Interviewer: The target is a bacterial DUF4279 domain-containing protein: MGTVSETSVGLRFFGDDLNPDEITIKLGCEATIGVQKGGTWLTAKGATKIARTGSWRRHTPRLSPGDLDRQIELLLSQMSDDLGIWNDLTSRFQADIFTGLFLKDQNEGISLSPLTLVAIGSRGLKLDLDIYSSERE

The starting nanobody, numbered sequentially, is: QVQLQESGGGLVQPGGSLRLSCAASGSFLSDYTVGWYRQVPGKERELVATISFRDSTKFADSARGRFTISRGNAKNTVYLQMNNLKPEDTAVYYCWSVLFGFGDFATWGQGTQVTVSS

A model of the two together, with the target as the first chain:
Amino acid sequence: MGTVSETSVGLRFFGDDLNPDEITIKLGCEATIGVQKGGTWLTAKGATKIARTGSWRRHTPRLSPGDLDRQIELLLSQMSDDLGIWNDLTSRFQADIFTGLFLKDQNEGISLSPLTLVAIGSRGLKLDLDIYSSERE
Amino acid sequence: QVQLQESGGGLVQPGGSLRLSCAASGSFLSDYTVGWYRQVPGKERELVATISFRDSTKFADSARGRFTISRGNAKNTVYLQMNNLKPEDTAVYYCWSVLFGFGDFATWGQGTQVTVSS
Repeated sequence: MGTVSETSVGLRFFGDDLNPDEITIKLGCEATIGVQKGGTWLTAKGATKIARTGSWRRHTPRLSPGDLDRQIELLLSQMSDDLGIWNDLTSRFQADIFTGLFLKDQNEGISLSPLTLVAIGSRGLKLDLDIYSSERE
Repeated sequence: QVQLQESGGGLVQPGGSLRLSCAASGSFLSDYTVGWYRQVPGKERELVATISFRDSTKFADSARGRFTISRGNAKNTVYLQMNNLKPEDTAVYYCWSVLFGFGDFATWGQGTQVTVSS
């Protein structure tokens, strides 16, 4: 059985009261994308949109072959390991580890170690899996 | 955050060809959908071509059959090959990128002028 062909991993926080600078300072890590509620951004069509909630998002590079354990470890290693800080943030904001699973074949799999699962759970983080089938089919 | 730089624009005769480049700094573009818009002064931007984070390509009707879009060997560059250029292709060409999984936040380049005239 083959491992999922490619994986992407990110960390996301959302909330109407979210100030991206607070997240950056408390975690000790810059966002890839951060916006307060009411902030604006440009879309690929050139339109200006207004954020309906605040968000703080950090991305790590896609891996081929996929390896969520490695990517989640790398991502979290760049940030505070103080669970008090994490539980403060995740009790106030919606938060997840967001993953993209990009399949090449019809039947590919991926595993998460107990250590990774504890790291996610102890921080109060949800794990989101966004699974993409092979475009060849 | 990725930063984008376009190059390859210029003056060309009708029927000629140009290859535009969109080069990223700060990250690879492999997790990004990348595309090209063009803008004639006084008009809205027009989508020309995209290459998705999964390498699927799409083209505007005006570009189909004449233009191709591809990623370079280094994962930080995307090319727009424009063949059989026409005067109506004259515009400023902008590349943009959107990171997979993080909404529709786009990063835009500064633009490169393409002029097709006899």

All structures here are computed, so every binding effect is a prediction rather than a measurement.

What happens with D31R in the binder's CDR1 and F53Y in CDR2?

Designer: Predicted affinity decreases sharply. D31 forms a salt bridge with target R62 and hydrogen bonds with S8 and H59, while F53 rests against target F102 and Y132. The mutant cannot be placed reliably. Arginine facing arginine suggests charge repulsion, but this pair doesn't separate the two mutations.

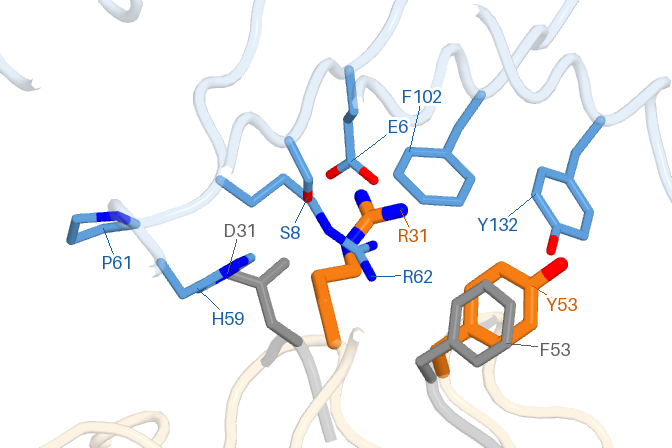
D31R and F53Y are overlaid on the parent's pose near target S8, H59, R62, F102 and Y132, with old side chains gray, new ones orange and target residues blue. These views use one predicted model apiece and draw its polar contacts as dashes; the discussion ignores those that don't recur across predictions.

Interviewer: What about F100L with F105W, both in CDR3?

Designer: There is a large decrease in predicted affinity. F100 lies across target S8, F98, G100, F102 and Y132, and F105 meets target I33, V35 and W41. Leucine may underfill the first patch or tryptophan crowd the second, though the mutant's position is too uncertain to tell.

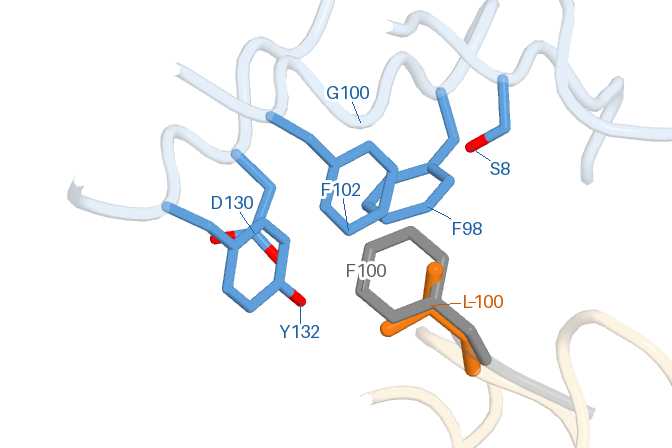
F100L is shown with target S8, F98, G100, F102, D130 and Y132.

Interviewer: And A106T, further along CDR3?

Designer: Predicted affinity decreases. A106 pairs its backbone with that of target L42 and sits against T43. No dependable pose emerges for the mutant, but a branched side chain may fit poorly where two backbones run so close.

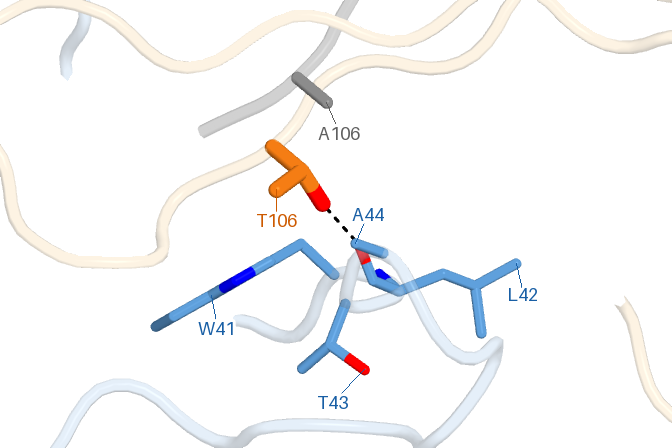
A106T appears beside target W41, L42, T43 and A44.

Interviewer: How does F53Q fare together with L99Q in CDR3?

Designer: The pair greatly decreases predicted affinity. In the parent, F53 touches two target aromatic rings and L99 leans on target H59. Polar glutamines may weaken that packing, but without a trustworthy pose neither mutation can be singled out.

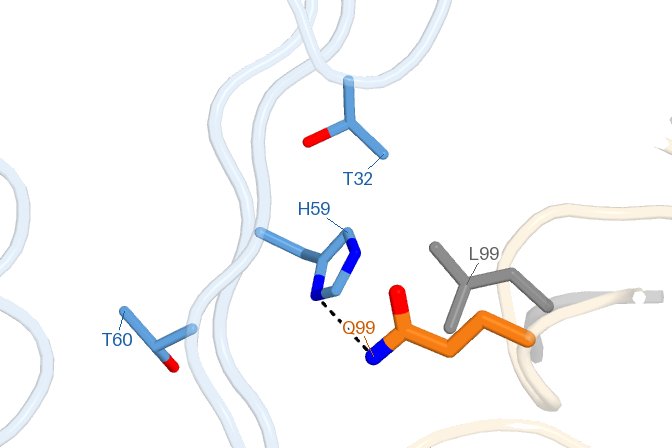
L99Q is drawn with target T32, H59 and T60.

Interviewer: What do S27T and Y32S do in CDR1?

Designer: Predicted affinity increases greatly, and this mutant becomes the parent. Neither position holds a steady target contact before or after. Elsewhere, binder F28, F102 and W108 gain packing against target T60, T32 and G46 respectively, while binder Y37 loses it against A44 and K45. The benefit seems indirect, perhaps through how CDR1 settles.

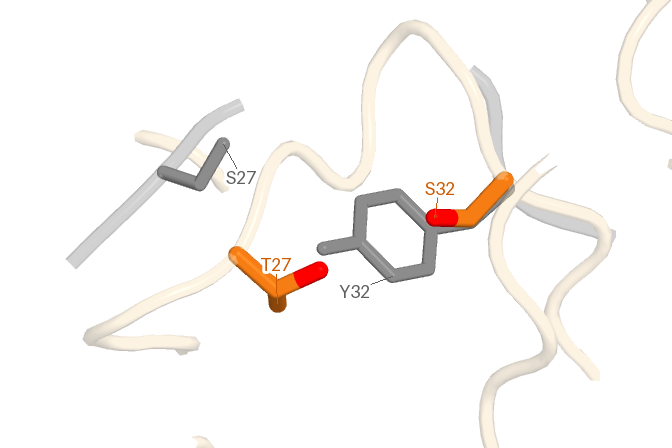
Y32S and S27T are shown, with no target residue near enough to draw.

Interviewer: Suppose CDR3 takes two prolines, L99P and F100P?

Designer: Predicted affinity decreases steeply. P99 still meets target H59, but P100 only grazes target F98, giving up phenylalanine's broad contact. Binder D31 and D104 also lose hydrogen bonds to target S8 and W41 respectively. The vacated aromatic patch looks the likelier cause.

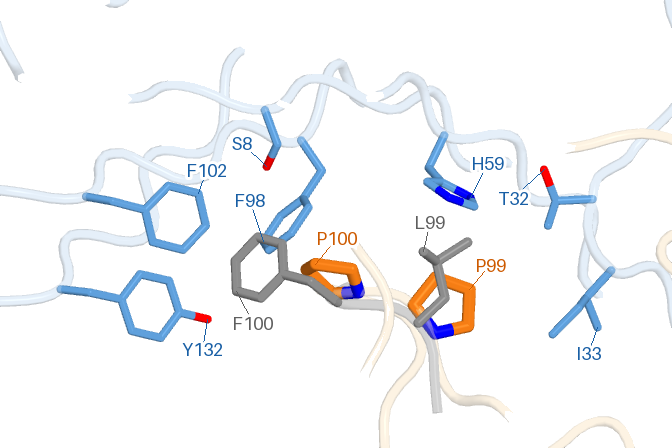
F100P and L99P appear with target S8, H59, F98, F102 and Y132.

Interviewer: What comes of G26S in CDR1 plus G101F in CDR3?

Designer: A decrease in predicted affinity. Position 26 loses a faint touch on target T32. F101 presses against target R12, R57, H59 and F98, where glycine makes little contact, but binder F28 loses packing with target T60 and P61, and D104 with target W41. The added bulk may unsettle other parts of the interface.

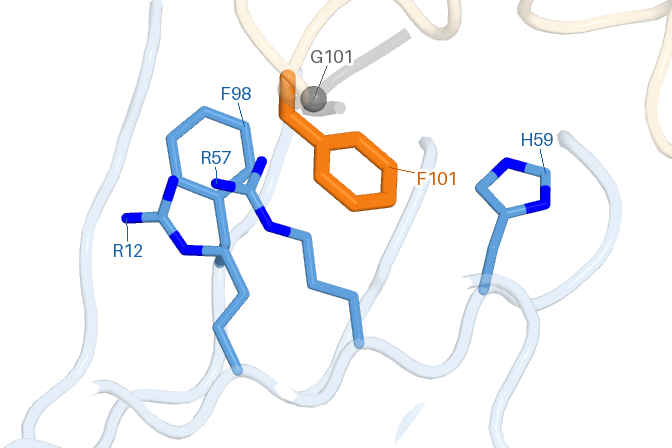
G101F is shown among target R12, R57, H59 and F98.

Interviewer: And G101Y alone?

Designer: This also decreases predicted affinity. Tyrosine contacts target R12, H59 and F98 and hydrogen bonds to H59. Despite some gains elsewhere, binder F102 loses target H59, F105 loses V35, and W108 loses G46. Both aromatic replacements suggest that glycine's small size or flexibility helps its neighbors seat.

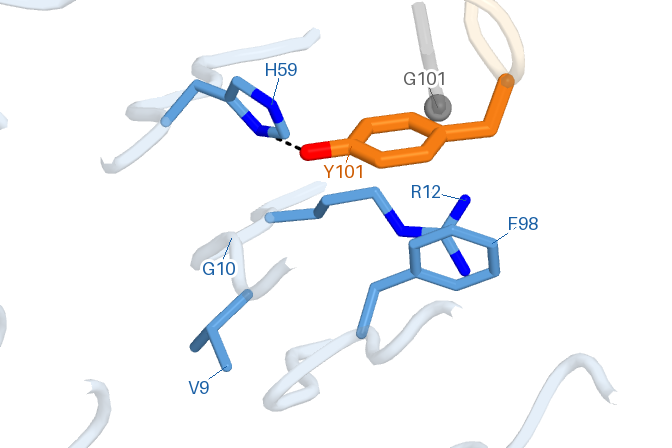
G101Y is drawn near target R12, H59 and F98.

Interviewer: Does the binder mutation F102Y change anything?

Designer: Predicted affinity stays about level, so the parent stands. Tyrosine keeps the packing with target I33, R57 and H59, though the T32 contact and the backbone hydrogen bond to R57 disappear. The shared ring seems to do most of the work.

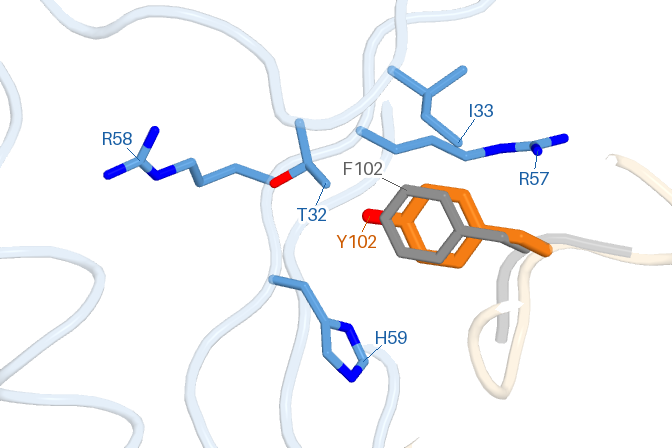
Binder F102Y appears with target T32, I33, R57, R58 and H59.

Interviewer: How about L99N?

Designer: Predicted affinity increases, and the mutation is carried forward. Asparagine lies against target H59 just as leucine does. The gains are nearby: binder T27 and the F28 backbone now hydrogen bond to H59, and V2 reaches target T32, although W108 loses target G46. A more compact residue may let CDR1 approach.

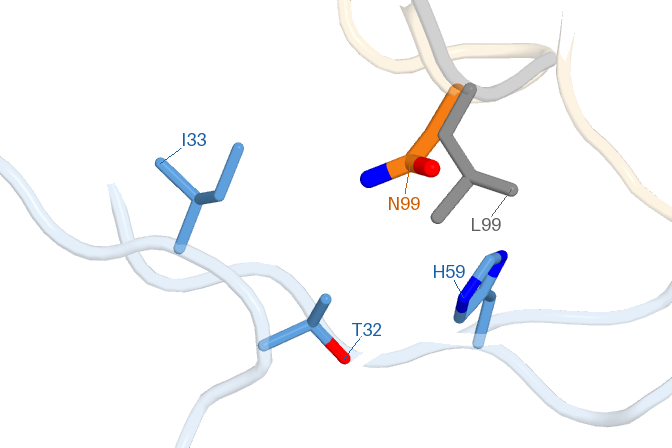
L99N is shown beside target T32, I33 and H59.

Interviewer: What does F28Y do in CDR1?

Designer: It leaves predicted affinity essentially unchanged and isn't kept. Either ring covers target H59, T60 and P61, with the same backbone hydrogen bond to H59. The hydroxyl finds no evident partner.

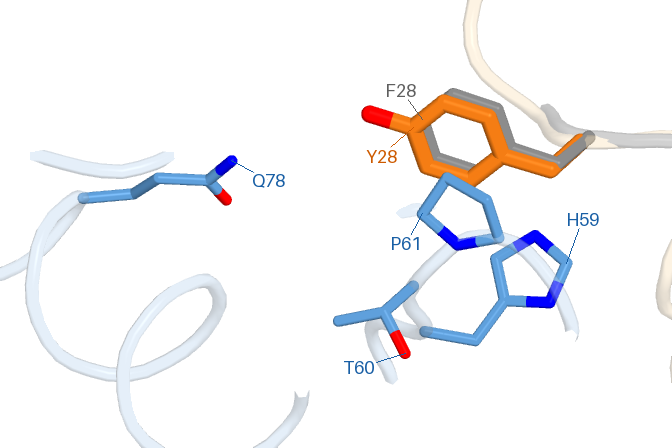
F28Y is drawn with target H59, T60, P61 and Q78.

Interviewer: And N99P, back in CDR3?

Designer: Proline increases predicted affinity, giving a new parent. It keeps the contact with target H59, and binder D31 now packs against that histidine too. So small a contact change explains little, but proline may hold the loop in a suitable shape. This design differs from the double proline mutant only at position 100, which ties that earlier drop to F100P.

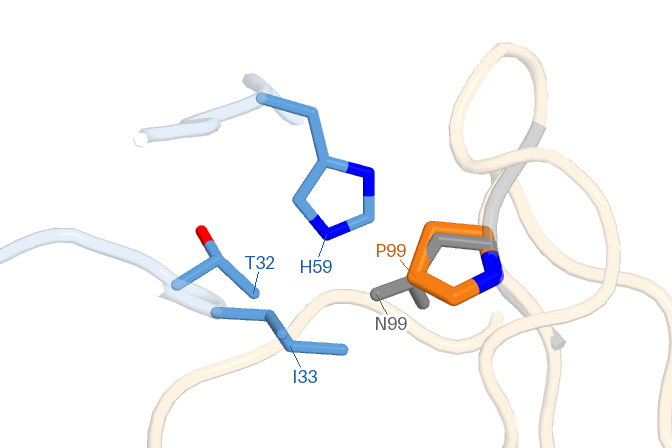
N99P appears next to target T32, I33 and H59.

Interviewer: What happens when CDR1 carries F28G and D31N?

Designer: Predicted affinity decreases markedly. Glycine loses all of F28's hold on target H59, T60 and P61. N31 still touches target R62 but lacks the salt bridge and the hydrogen bonds to S8 and H59. Binder F100 also slips off target S8. The missing ring, the missing charge or both could be responsible.

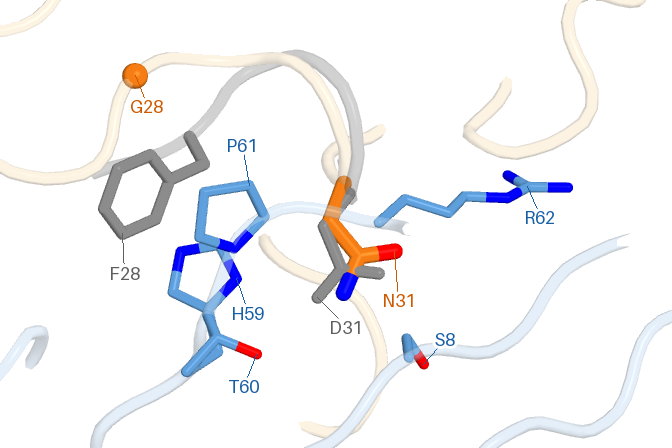
D31N and F28G are shown with target S8, H59, T60, P61 and R62.

Interviewer: What about F53Y by itself?

Designer: There is little change in predicted affinity, and F53 stays. Tyrosine retains the backbone hydrogen bond to target R62 and contact with target F102, while it and binder R54 lose target Y132. This tolerance points toward D31R as the problem in the first mutant, although the parent differs.

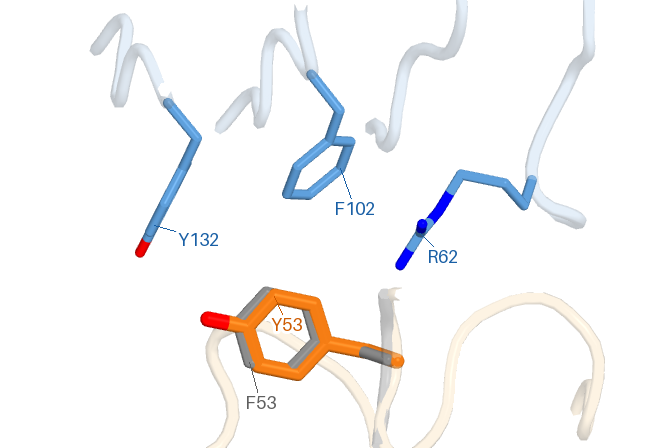
F53Y is drawn beside target R62, F102 and Y132.

Interviewer: How does F100W compare with the parent?

Designer: Predicted affinity is about the same, so F100 remains. Tryptophan covers the same patch, adding target T99 and a hydrogen bond to Y132, but binder G101 loses its backbone hydrogen bond to target R12. The site appears to accept either large aromatic ring, with no net reward for the extra contacts.

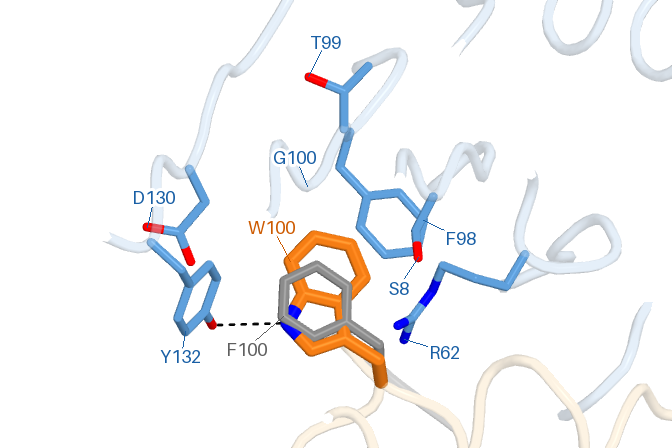
F100W appears among target S8, F98, T99, G100, D130 and Y132.

Interviewer: And T27S, which restores the starting residue?

Designer: Predicted affinity holds roughly steady, and the parent keeps threonine. T27 hydrogen bonds to target H59, whereas serine only brushes target T32 and H59, so that bond seems dispensable. This suggests Y32S supplies most of the earlier CDR1 gain, though position 99 has changed since.

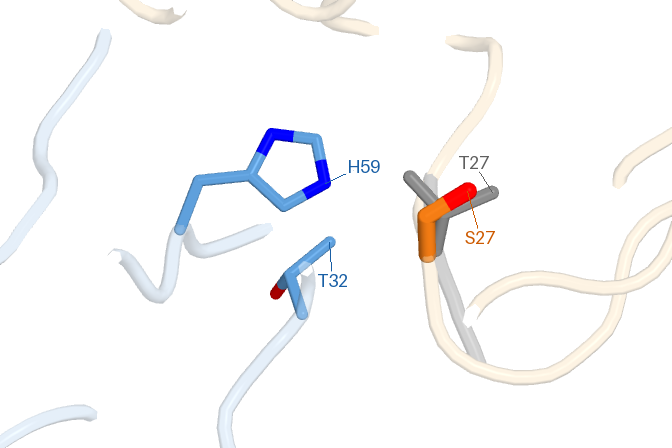
T27S is shown near target T32 and H59.

Interviewer: What is the effect of D31E?

Designer: Predicted affinity decreases. Glutamate keeps the salt bridge with target R62 and the hydrogen bond to S8, and adds contacts with P61 and the R62 backbone. However, its hydrogen bond to H59 is gone, binder S30 loses its bond to the R62 backbone, and F100 trades target D130 for T99. Length apparently matters here as well as charge.

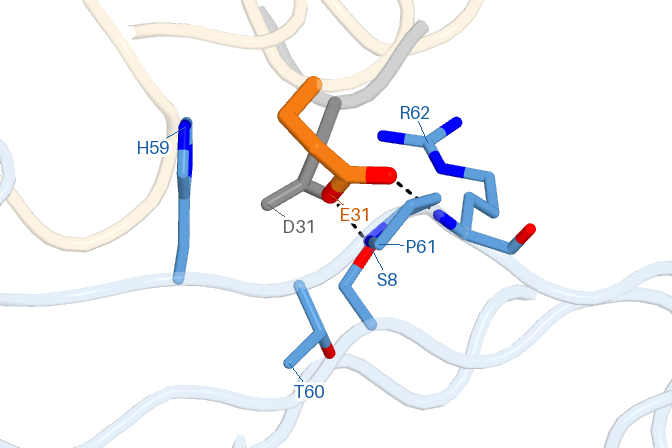
D31E is drawn with target S8, H59, T60, P61 and R62.

Interviewer: Which design comes out best overall?

Designer: The one carrying S27T, Y32S and L99P, the last reached by way of asparagine. Its predicted affinity is far above the starting nanobody's, and its interface is modeled with confidence.

Its sequence is: QVQLQESGGGLVQPGGSLRLSCAASGTFLSDSTVGWYRQVPGKERELVATISFRDSTKFADSARGRFTISRGNAKNTVYLQMNNLKPEDTAVYYCWSVPFGFGDFATWGQGTQVTVSS

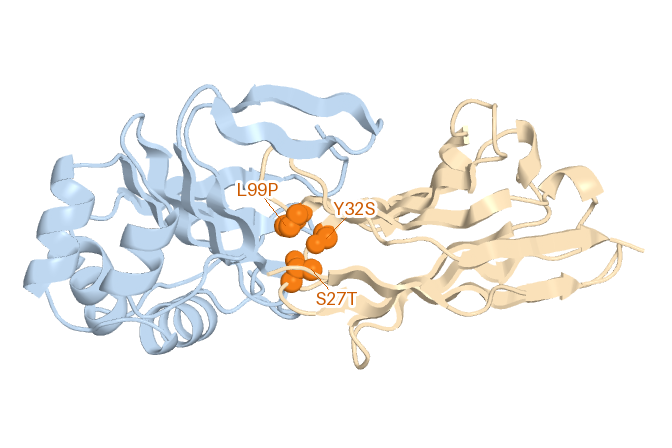
The whole final complex shows the target in pale blue and the binder in pale orange, with side chains that differ from the start as orange spheres.

Interviewer: So what does this target want from a binder?

Designer: The predictions favor a large aromatic residue at binder position 100, phenylalanine or tryptophan, against target F98, F102 and Y132. They also favor aspartate at 31, whose short acidic side chain links target S8, H59 and R62. At binder positions 28, 53 and 102, phenylalanine and tyrosine do about equally well.

The favored design also grips the target stretch around W41 to K49, using binder D104 for a salt bridge, F105 and W108 for aromatic packing, and a small A106 for backbone pairing. Of those four, only position 106 is varied alone.

The gains seem to come from loop shape: proline at binder 99 beside target H59, and probably serine at 32. Glycine is preferred at 101. The predictions argue against aromatic bulk there, threonine at 106, proline at 100 and glutamate at 31. With less certainty, because those mutations come in pairs, they also discourage removing or reversing the charge at 31 and stripping the ring from 28 or 53.